Designing a nanobody against a halobacterial VOC family protein

The target is a VOC family protein from Halobacteria, or possibly one domain of it.

Target sequence: MPMDVTAIDHINLQFPADRLEDVIDFYVETLGFETRFDDPYEAVADDPGLFPVFLGEGGRLYVNPTEEFDPSAGNYRHVAVRVAESPAAVEERLTDAGVSIDNEASRERDDPEIGSYTSYYVSDPFGYTIEFMAIGD

Starting nanobody, numbered sequentially along the chain: QVQLVESGGGLVQAGGSLRLSCAASGSIKYIFAMGWYRQAPGKQRELVAAIRSSGRTKYADSVKGRFTISRDNAKNTVYLQMNSLKPGDTAVYYCNLVAYGDRRFRPYWGQGTQVTVSS

In silico complex, binder last:
């Protein structure tokens, strides 16, 4: 029975820490993407990692500053998907499939569709990180 | 590690002027912005004005045309020139710095300075 993946929640990328104005210019000023606050100034200050840039109703782009940016690399951190299953069910599916869980975190989001959830981080065969957000009961 | 020292507040008659200043010091990396928030009794803290490292400014609608934000990049100091003050401007004014720290950009706050505008 396939895991009940319902959406991509976010993609987490990195940028050079001294280039924040370029991020804002591109995503907010040029492309008009929304942030959590009307003012990018407040949005930058509020979230861990650089502010979510909302991609319509379903997804987010987190752009995180780093001092170790490599333009020849992808600077990818992970993609996160929402799973409408309980944390116990998600964990069981992963372990039954022989997938090692690299990290686990319990979190809460001020979003009535998400609320409290547990995230499971796994690596694909090539080292790409996937986050499973177990938002179900 | 990061210290914000505010000055310039006080009591002033309506129509008067004040100039706030805030100097940032300590272990500061990659300043994104400096600015001022204010909080009046019984109200939420609100952005008054901000100036980004690019020079771009933002003002609350209620102060636009009356307040001017500026900065001295060499001294990491931000100024707020407040003209044509009204009793509704009475509040504690907080200096804010948004800078890179602990693997993210984050806010730093001063302790606040009282501005009181009498009728």
């Amino acid at each position: 029975m396939p895991m009940d993946v319902t959406a991509i929640d976010h993609i987490n990328l990195q940028f050079p820490a001294d280039r924040l104005e370029d991020v804002i210019d591109f995503y907010v000023e040029t492309l008009g993407f929304e942030t959590r606050f009307d003012d990018p100034y407040e949005a930058v200050a509020d979230d861990p990692g650089l502010f979510p840039v909302f991609l319509g109703e379903g997804g987010r782009l987190y752009v995180n500053p780093t001092e170790e940016f490599d333009p020849s690399a992808g600077n990818y951190r992970h993609v996160a998907v929402r799973v409408a299953e309980s944390p116990a069910a998600v964990e069981e599916r992963l372990t039954d499939a022989g997938v090692s869980i690299d990290n686990e975190a319990s979190r809460e989001r001020d979003d009535p569709e998400i609320g409290s959830y547990t995230s499971y981080y796994v690596s694909d065969p090539f080292g790409y990180t996937i986050e499973f957000m177990a938002i179900g009961d | 590690q990061v210290q914000l020292v505010e000055s310039g507040g006080g009591l002033v008659q309506a129509g008067g002027s004040l100039r706030l200043s805030c100097a940032a010091s300590g272990s500061i990396k990659y300043i994104f912005a400096m600015g001022w928030y204010r909080q009046a009794p019984g109200k939420q803290r609100e952005l008054v004005a901000a100036i980004r490292s690019s020079g771009r400014t933002k003002y609350a609608d209620s102060v636009k045309g009356r307040f001017t934000i500026s900065r001295d990049n060499a001294k990491n100091t931000v100024y707020l020139q407040m003209n044509s003050l009204k009793p509704g401007d009475t509040a504690v004014y907080y200096c804010n710095l948004v800078a890179y720290g602990d693997r993210r950009f984050r806010p730093y706050w001063g302790q606040g300075t009282q501005v009181t505008v009498s009728s």

Every structure and every effect on binding described here is a computer prediction, with nothing measured.

Problem: In the starting binder, S53 in CDR2 grazes target E21. In CDR3, Y100 rests against target A17, P65 and E67, and F105 against target L20, V44 and P65. Is the S53N/Y100V/F105M variant predicted to bind less well than the starting design?

Solution: Yes, far less well. No reliable binding arrangement emerges. Losing both aromatic rings may leave the surface around target P65 poorly covered, but the edits cannot be judged separately. The starting design remains the current lead.

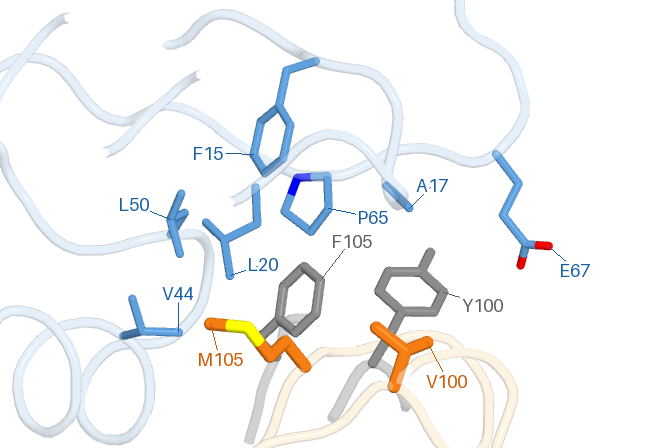
F105M and Y100V are overlaid on the earlier pose near target A17, L20, V44, P65 and E67, with old side chains gray, new ones orange and target residues blue. The close-ups each come from a single predicted structure, whose polar contacts are dashed; a bond that most other predictions lack is treated as absent in the text.

Problem: Binder F32 in CDR1 lies against target L20, E21, I24, Y41 and V44. Binder S54 in CDR2 touches target E21, and F105 covers target L20, V44 and P65. Could F32V/S54E/F105L give the binder a tighter hold?

Solution: No, a much looser hold is predicted, with no convincing pose. The step shrinks two hydrophobic side chains and puts a negative charge beside a target glutamate, and either could contribute.

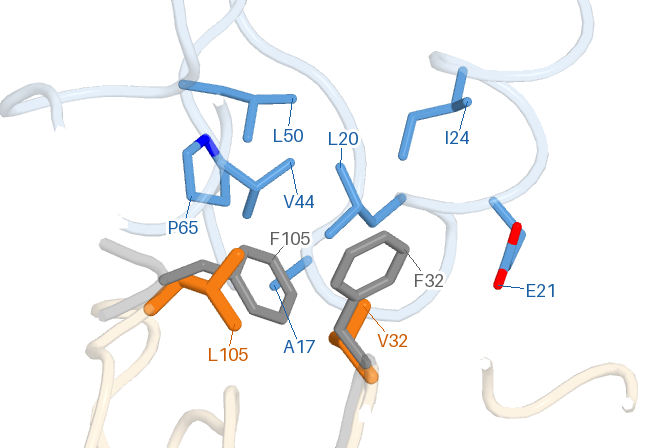
F105L and F32V are overlaid on the earlier pose near target L20, E21, I24, V44 and P65.

Problem: Binder F32 contacts target L20, E21, I24, Y41 and V44. Binder R52 in CDR2 forms a salt bridge with target E21, and P107 in CDR3 touches target A45. How would binding shift if the binder took on F32L/R52Y/P107M?

Solution: It is predicted to strengthen, and this variant becomes the current lead. The pose moves. L32 keeps target L20, E21 and Y41, Y52 lies against target E21 and Y41, and M107 reaches target E42. Target E21 also gains a backbone hydrogen bond with binder S53 and a salt bridge with binder R56. Meanwhile, binder Y30, Y37 and S54 lose their packing against target E67, Y41 and E21, respectively. Better polar pairing around target E21 may outweigh those losses, though no single edit can take the credit.

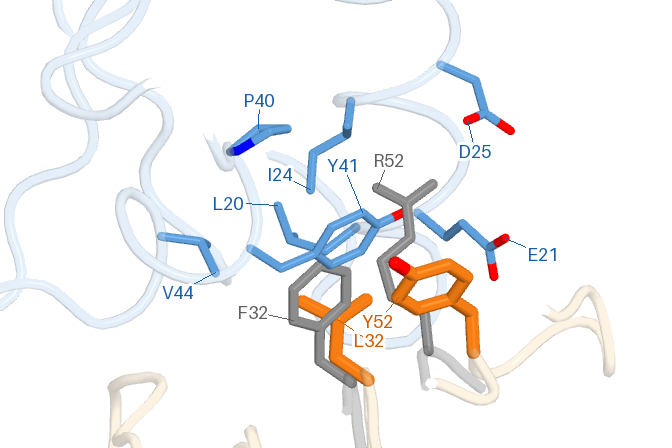
F32L and R52Y are shown with target L20, E21, I24, D25, Y41 and V44.

Problem: Binder S54 now hydrogen-bonds to target E21. Binder Y100 lies on target A17, P65 and E67, and F105 on target A17, L20, V44 and P65. What would you expect S54T/Y100T/F105W to do to the strength of binding, if anything?

Solution: Probably weaken it greatly. The prediction settles on no dependable pose. Threonine cannot span the surface that Y100 covers, and tryptophan may be too bulky at 105, but the cause is not isolated.

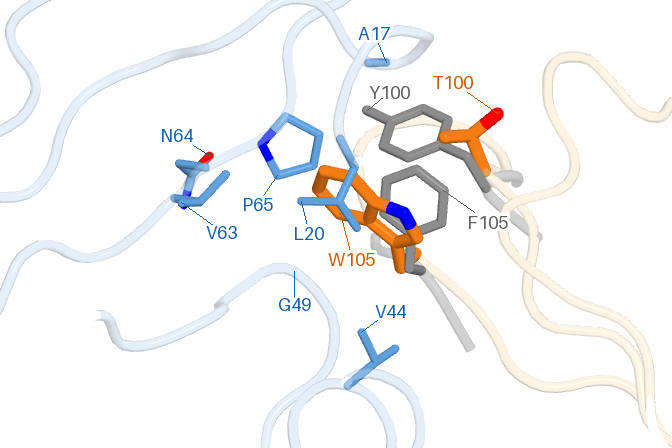
F105W and Y100T are shown with target A17, L20, V44, G49 and P65.

Problem: Binder A33 in CDR1 only brushes target Y41. Would A33R help or hurt the interaction?

Solution: Help, according to the prediction. R33 forms a salt bridge with target D39 and lies against target Y41. Arginine seems to suit this spot because its long stem can rest on the aromatic ring while its charged tip reaches the aspartate. A33R joins F32L/R52Y/P107M in the current lead.

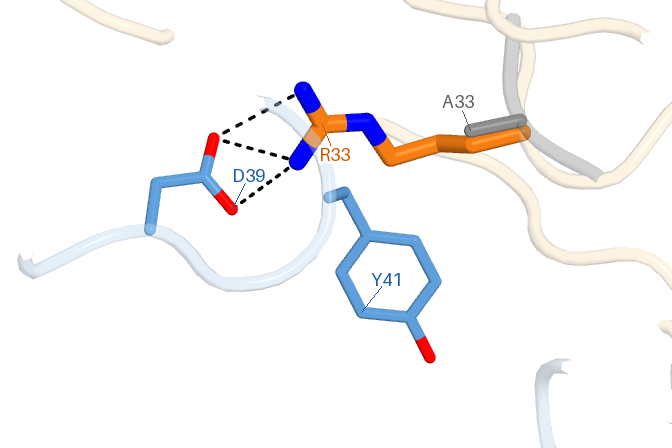
A33R is shown with target D39 and Y41.

Problem: Binder Y52 sits against target E21 and Y41. Is the Y52R variant, which restores the original residue, predicted to bind less well than the current lead?

Solution: No, about as well. R52 keeps those contacts and adds salt bridges with target D25 and E29, while binder Y37 in the framework gains a hydrogen bond to target E42. The added contacts do not explain the unchanged outcome, although exposed salt bridges often repay little more than the cost of displacing water. The current lead keeps Y52.

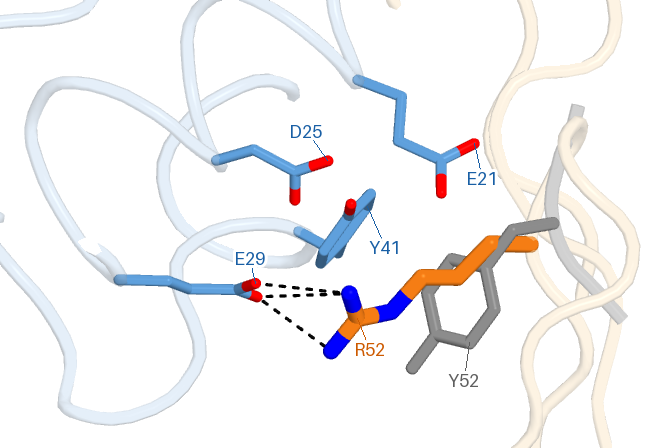
Y52R is shown with target E21, D25, E29 and Y41.

Problem: Binder L32 nestles against target L20, E21 and Y41. Could L32V give the binder a tighter hold?

Solution: No, the predicted hold is looser. V32 still touches target L20 and Y41 but loses E21, and the backbone hydrogen bond between binder S53 and target E21 disappears. A new hydrogen bond from binder Y100 to target E67 and a contact between binder F105 and target F15 do not compensate. Valine is probably too short to fill this space as leucine does.

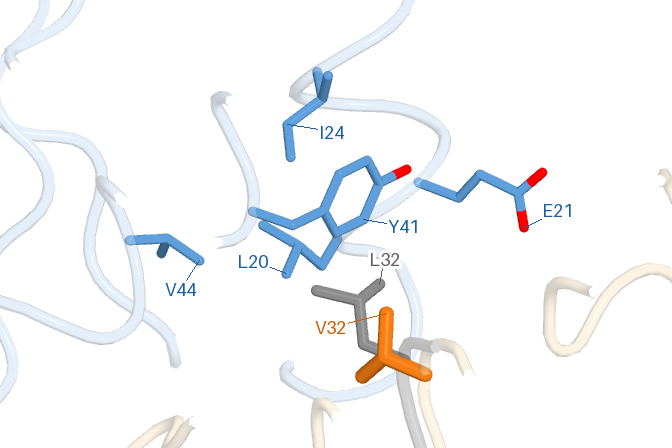
L32V is shown with target L20, E21, I24, Y41 and V44.

Problem: Binder Y52 touches target E21 and Y41, R56 in CDR2 forms salt bridges with target E21 and D25, and F105 covers target L20, V44 and P65. How would binding shift with Y52D/R56K/F105R?

Solution: It would likely weaken sharply, and no credible pose is found. Lysine preserves the charge at 56, but aspartate at 52 would face an acidic surface and arginine at 105 a hydrophobic one. Either mismatch could be responsible.

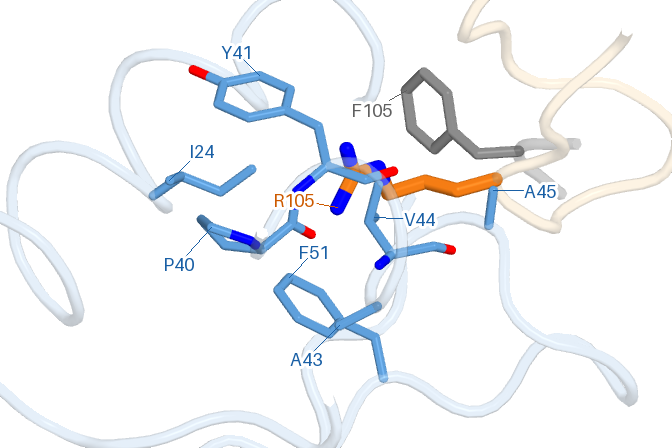
F105R is overlaid on the earlier pose near target I24, Y41, V44, A45 and F51.

Problem: Binder R56 pairs with target E21 and D25, F105 rests on target L20, V44 and P65, and M107 touches target E42. What would you expect R56I/F105Y/M107Q to do to the strength of binding?

Solution: Probably weaken it a great deal. I56 finds no lasting partner, and binder Y52 loses target E21. Y105 hydrogen-bonds to the backbone of target A17 and lies against target L20, P48 and P65. Q107 hydrogen-bonds to the backbone of target A45, and binder L32 picks up target V44. The lost salt bridges plausibly outweigh these gains, though the other edits may share the blame.

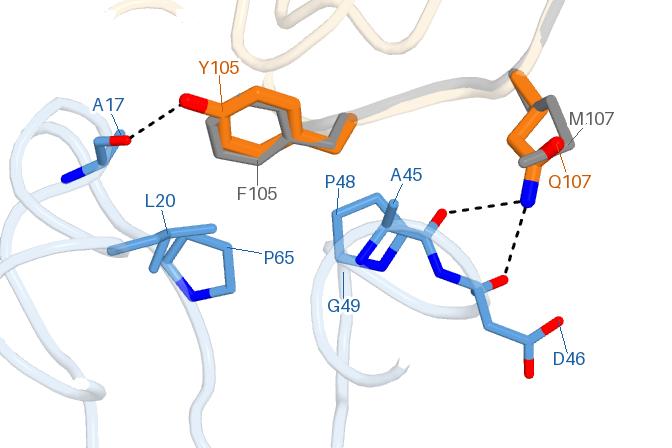
F105Y and M107Q are shown with target A17, L20, A45, P48 and P65, the old binder overlaid on the new pose.

Problem: Binder Y100 lies across target A17, P65 and E67. Would Y100K help or hurt the interaction?

Solution: Hurt, and badly, in the prediction, which yields no trustworthy pose. Although lysine could in principle pair with target E67, the broad ring against target A17 and P65 appears to matter more. That fits the earlier variants with valine or threonine here, though those carry other edits too.

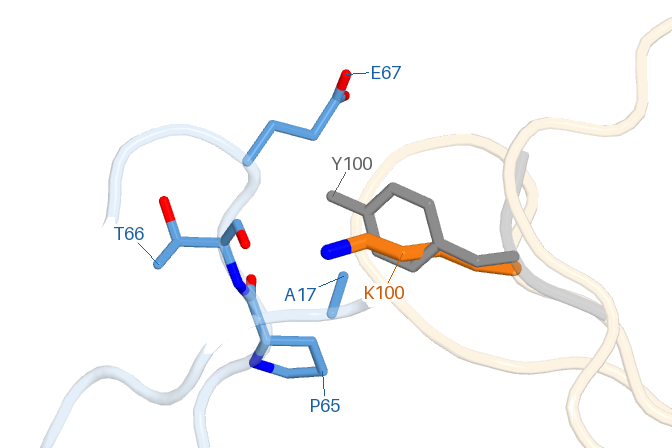
Y100K is overlaid on the earlier pose near target A17, P65, T66 and E67.

Problem: In CDR1, binder K29 forms a salt bridge with target E67, and Y30 rests on target A17 and D18. Binder F105 covers target L20, V44 and P65. Is the K29N/Y30F/F105V variant predicted to bind less well than the current lead?

Solution: Yes, much less well. N29 keeps a hydrogen bond to target E67, and F30 touches target A17, D18 and E67. V105 contacts target V44 and A45 but no longer L20 or P65, and binder L32 loses target E21. The missing charge pair and thinner hydrophobic packing are likely causes, but their shares are unknown.

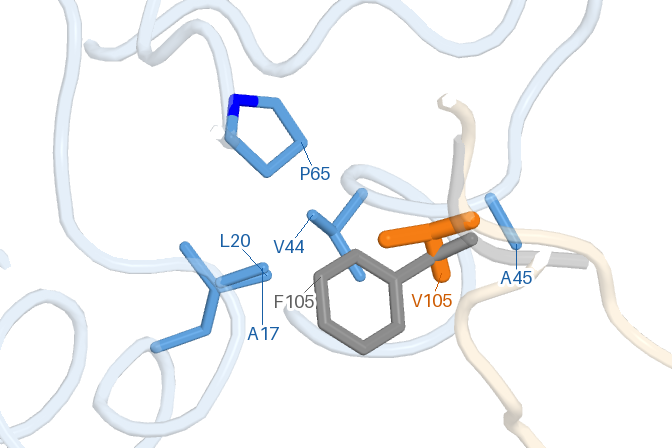
F105V is shown with target A17, L20, V44, A45 and P65.

Problem: Binder Y30 leans on target A17 and D18. Could Y30N alone give the binder a tighter hold?

Solution: No, a far looser hold is predicted. N30 makes no stable contact and the pose shifts, separating binder K29 from target E67 and binder L32 from target E21. Binder Y37 gains a hydrogen bond to target D39, and binder R56 and V98 settle against target E21 and Y41, respectively, without making up the loss. The ring at 30 probably helps seat the rest of CDR1.

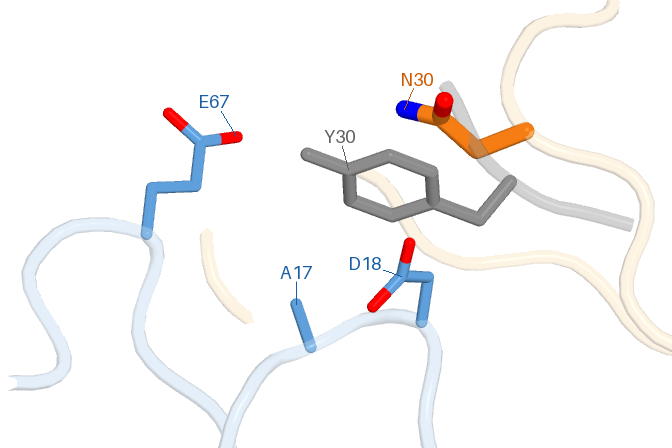
Y30N is shown with target A17, D18 and E67.

Problem: Binder R33 forms a salt bridge with target D39 and rests on target Y41. How would binding shift if the binder took on R33N?

Solution: It would likely weaken severely, with no well-defined pose. Asparagine is polar, but it presumably lacks the reach and positive charge to replace arginine beside target D39.

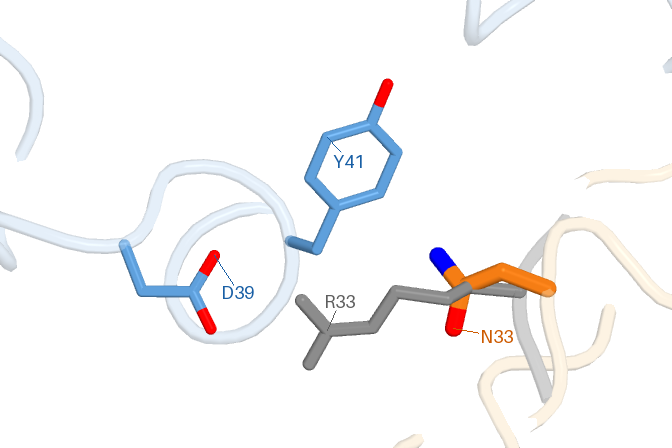
R33N is overlaid on the earlier pose near target D39 and Y41.

Problem: What would you expect R33G, at the same binder position facing target D39 and Y41, to do to the strength of binding?

Solution: Probably weaken it greatly, again without a reliable pose. Glycine offers no side chain for either contact. Earlier designs do dock with alanine here, so the lost salt bridge may be only part of the reason, and glycine could also make the backbone too flexible.

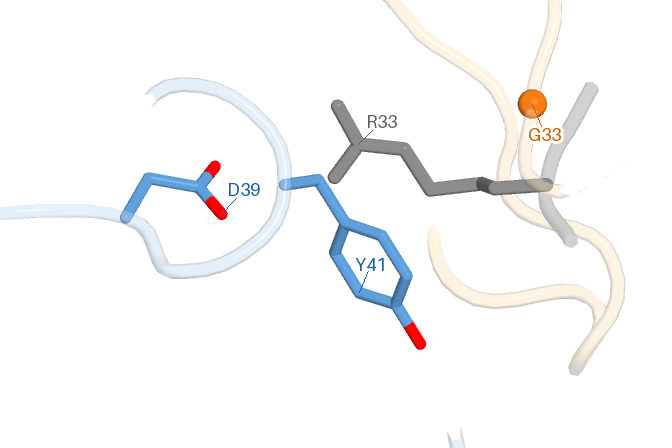
R33G is shown with target D39 and Y41.

Problem: Binder R56 makes salt bridges with target E21 and D25. Would R56Y help or hurt the interaction?

Solution: Hurt, the prediction says. Y56 merely grazes target E21, and the salt bridges are gone. As the variant with isoleucine also suggests, an uncharged side chain seems a poor match for this acidic stretch of helix.

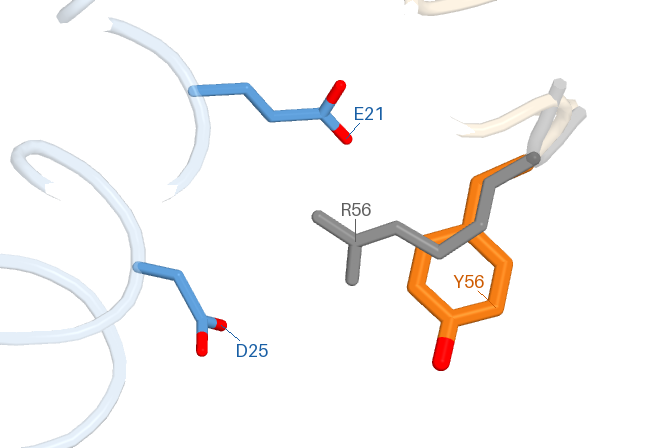
R56Y is shown with target E21 and D25.

Problem: Binder L32 touches target L20, E21 and Y41, R33 engages target D39 and Y41, and Y52 lies on target E21 and Y41. Is the L32I/R33G/Y52L variant predicted to bind less well than the current lead?

Solution: Yes, far less well, and no convincing pose appears. R33G has a similar effect alone, so this step says little about isoleucine at 32 or leucine at 52.

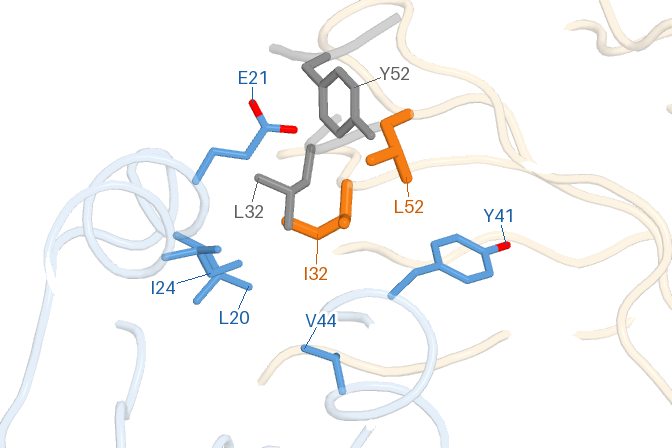
L32I and Y52L are shown with target L20, E21, I24, Y41 and V44.

The best design overall carries F32L/A33R/R52Y/P107M. It is predicted to bind far better than the starting nanobody, with moderate confidence in the modelled interface.

Final sequence: QVQLVESGGGLVQAGGSLRLSCAASGSIKYILRMGWYRQAPGKQRELVAAIYSSGRTKYADSVKGRFTISRDNAKNTVYLQMNSLKPGDTAVYYCNLVAYGDRRFRMYWGQGTQVTVSS

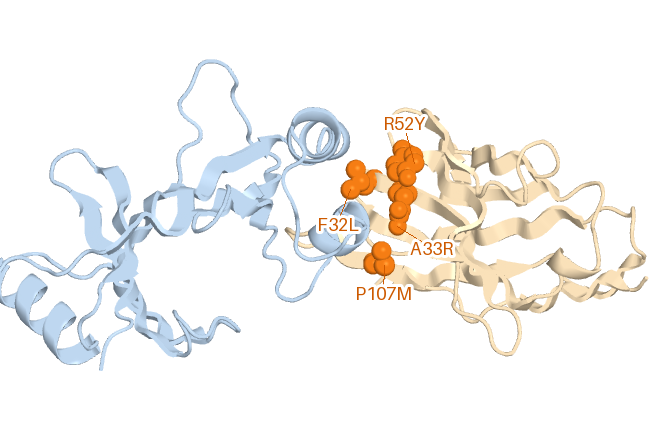
The whole final complex is shown with the target pale blue, the binder pale orange and the side chains that differ from the start as orange spheres.

The predictions favor a binder that covers this target's hydrophobic patch and meets the surrounding acidic residues with positive charge. The clearest preferences are arginine at binder 33 for target D39 and Y41, arginine at 56 for target E21 and D25, leucine over valine at 32, and aromatic rings at 30 and 100 for the surface around target A17 and P65. Phenylalanine at binder 105, against target L20, V44 and P65, also looks worth keeping, although it is never changed alone.

Binder 52 accepts tyrosine or arginine. The modelled interface also draws on binder K29 at target E67, S53 and S54 at target E21, R104 at target D47 and M107 at target E42, none of them tested singly. The predictions argue against shrinking the packing residues or removing the arginines at 33 and 56 and, more tentatively, against placing acidic side chains near target E21.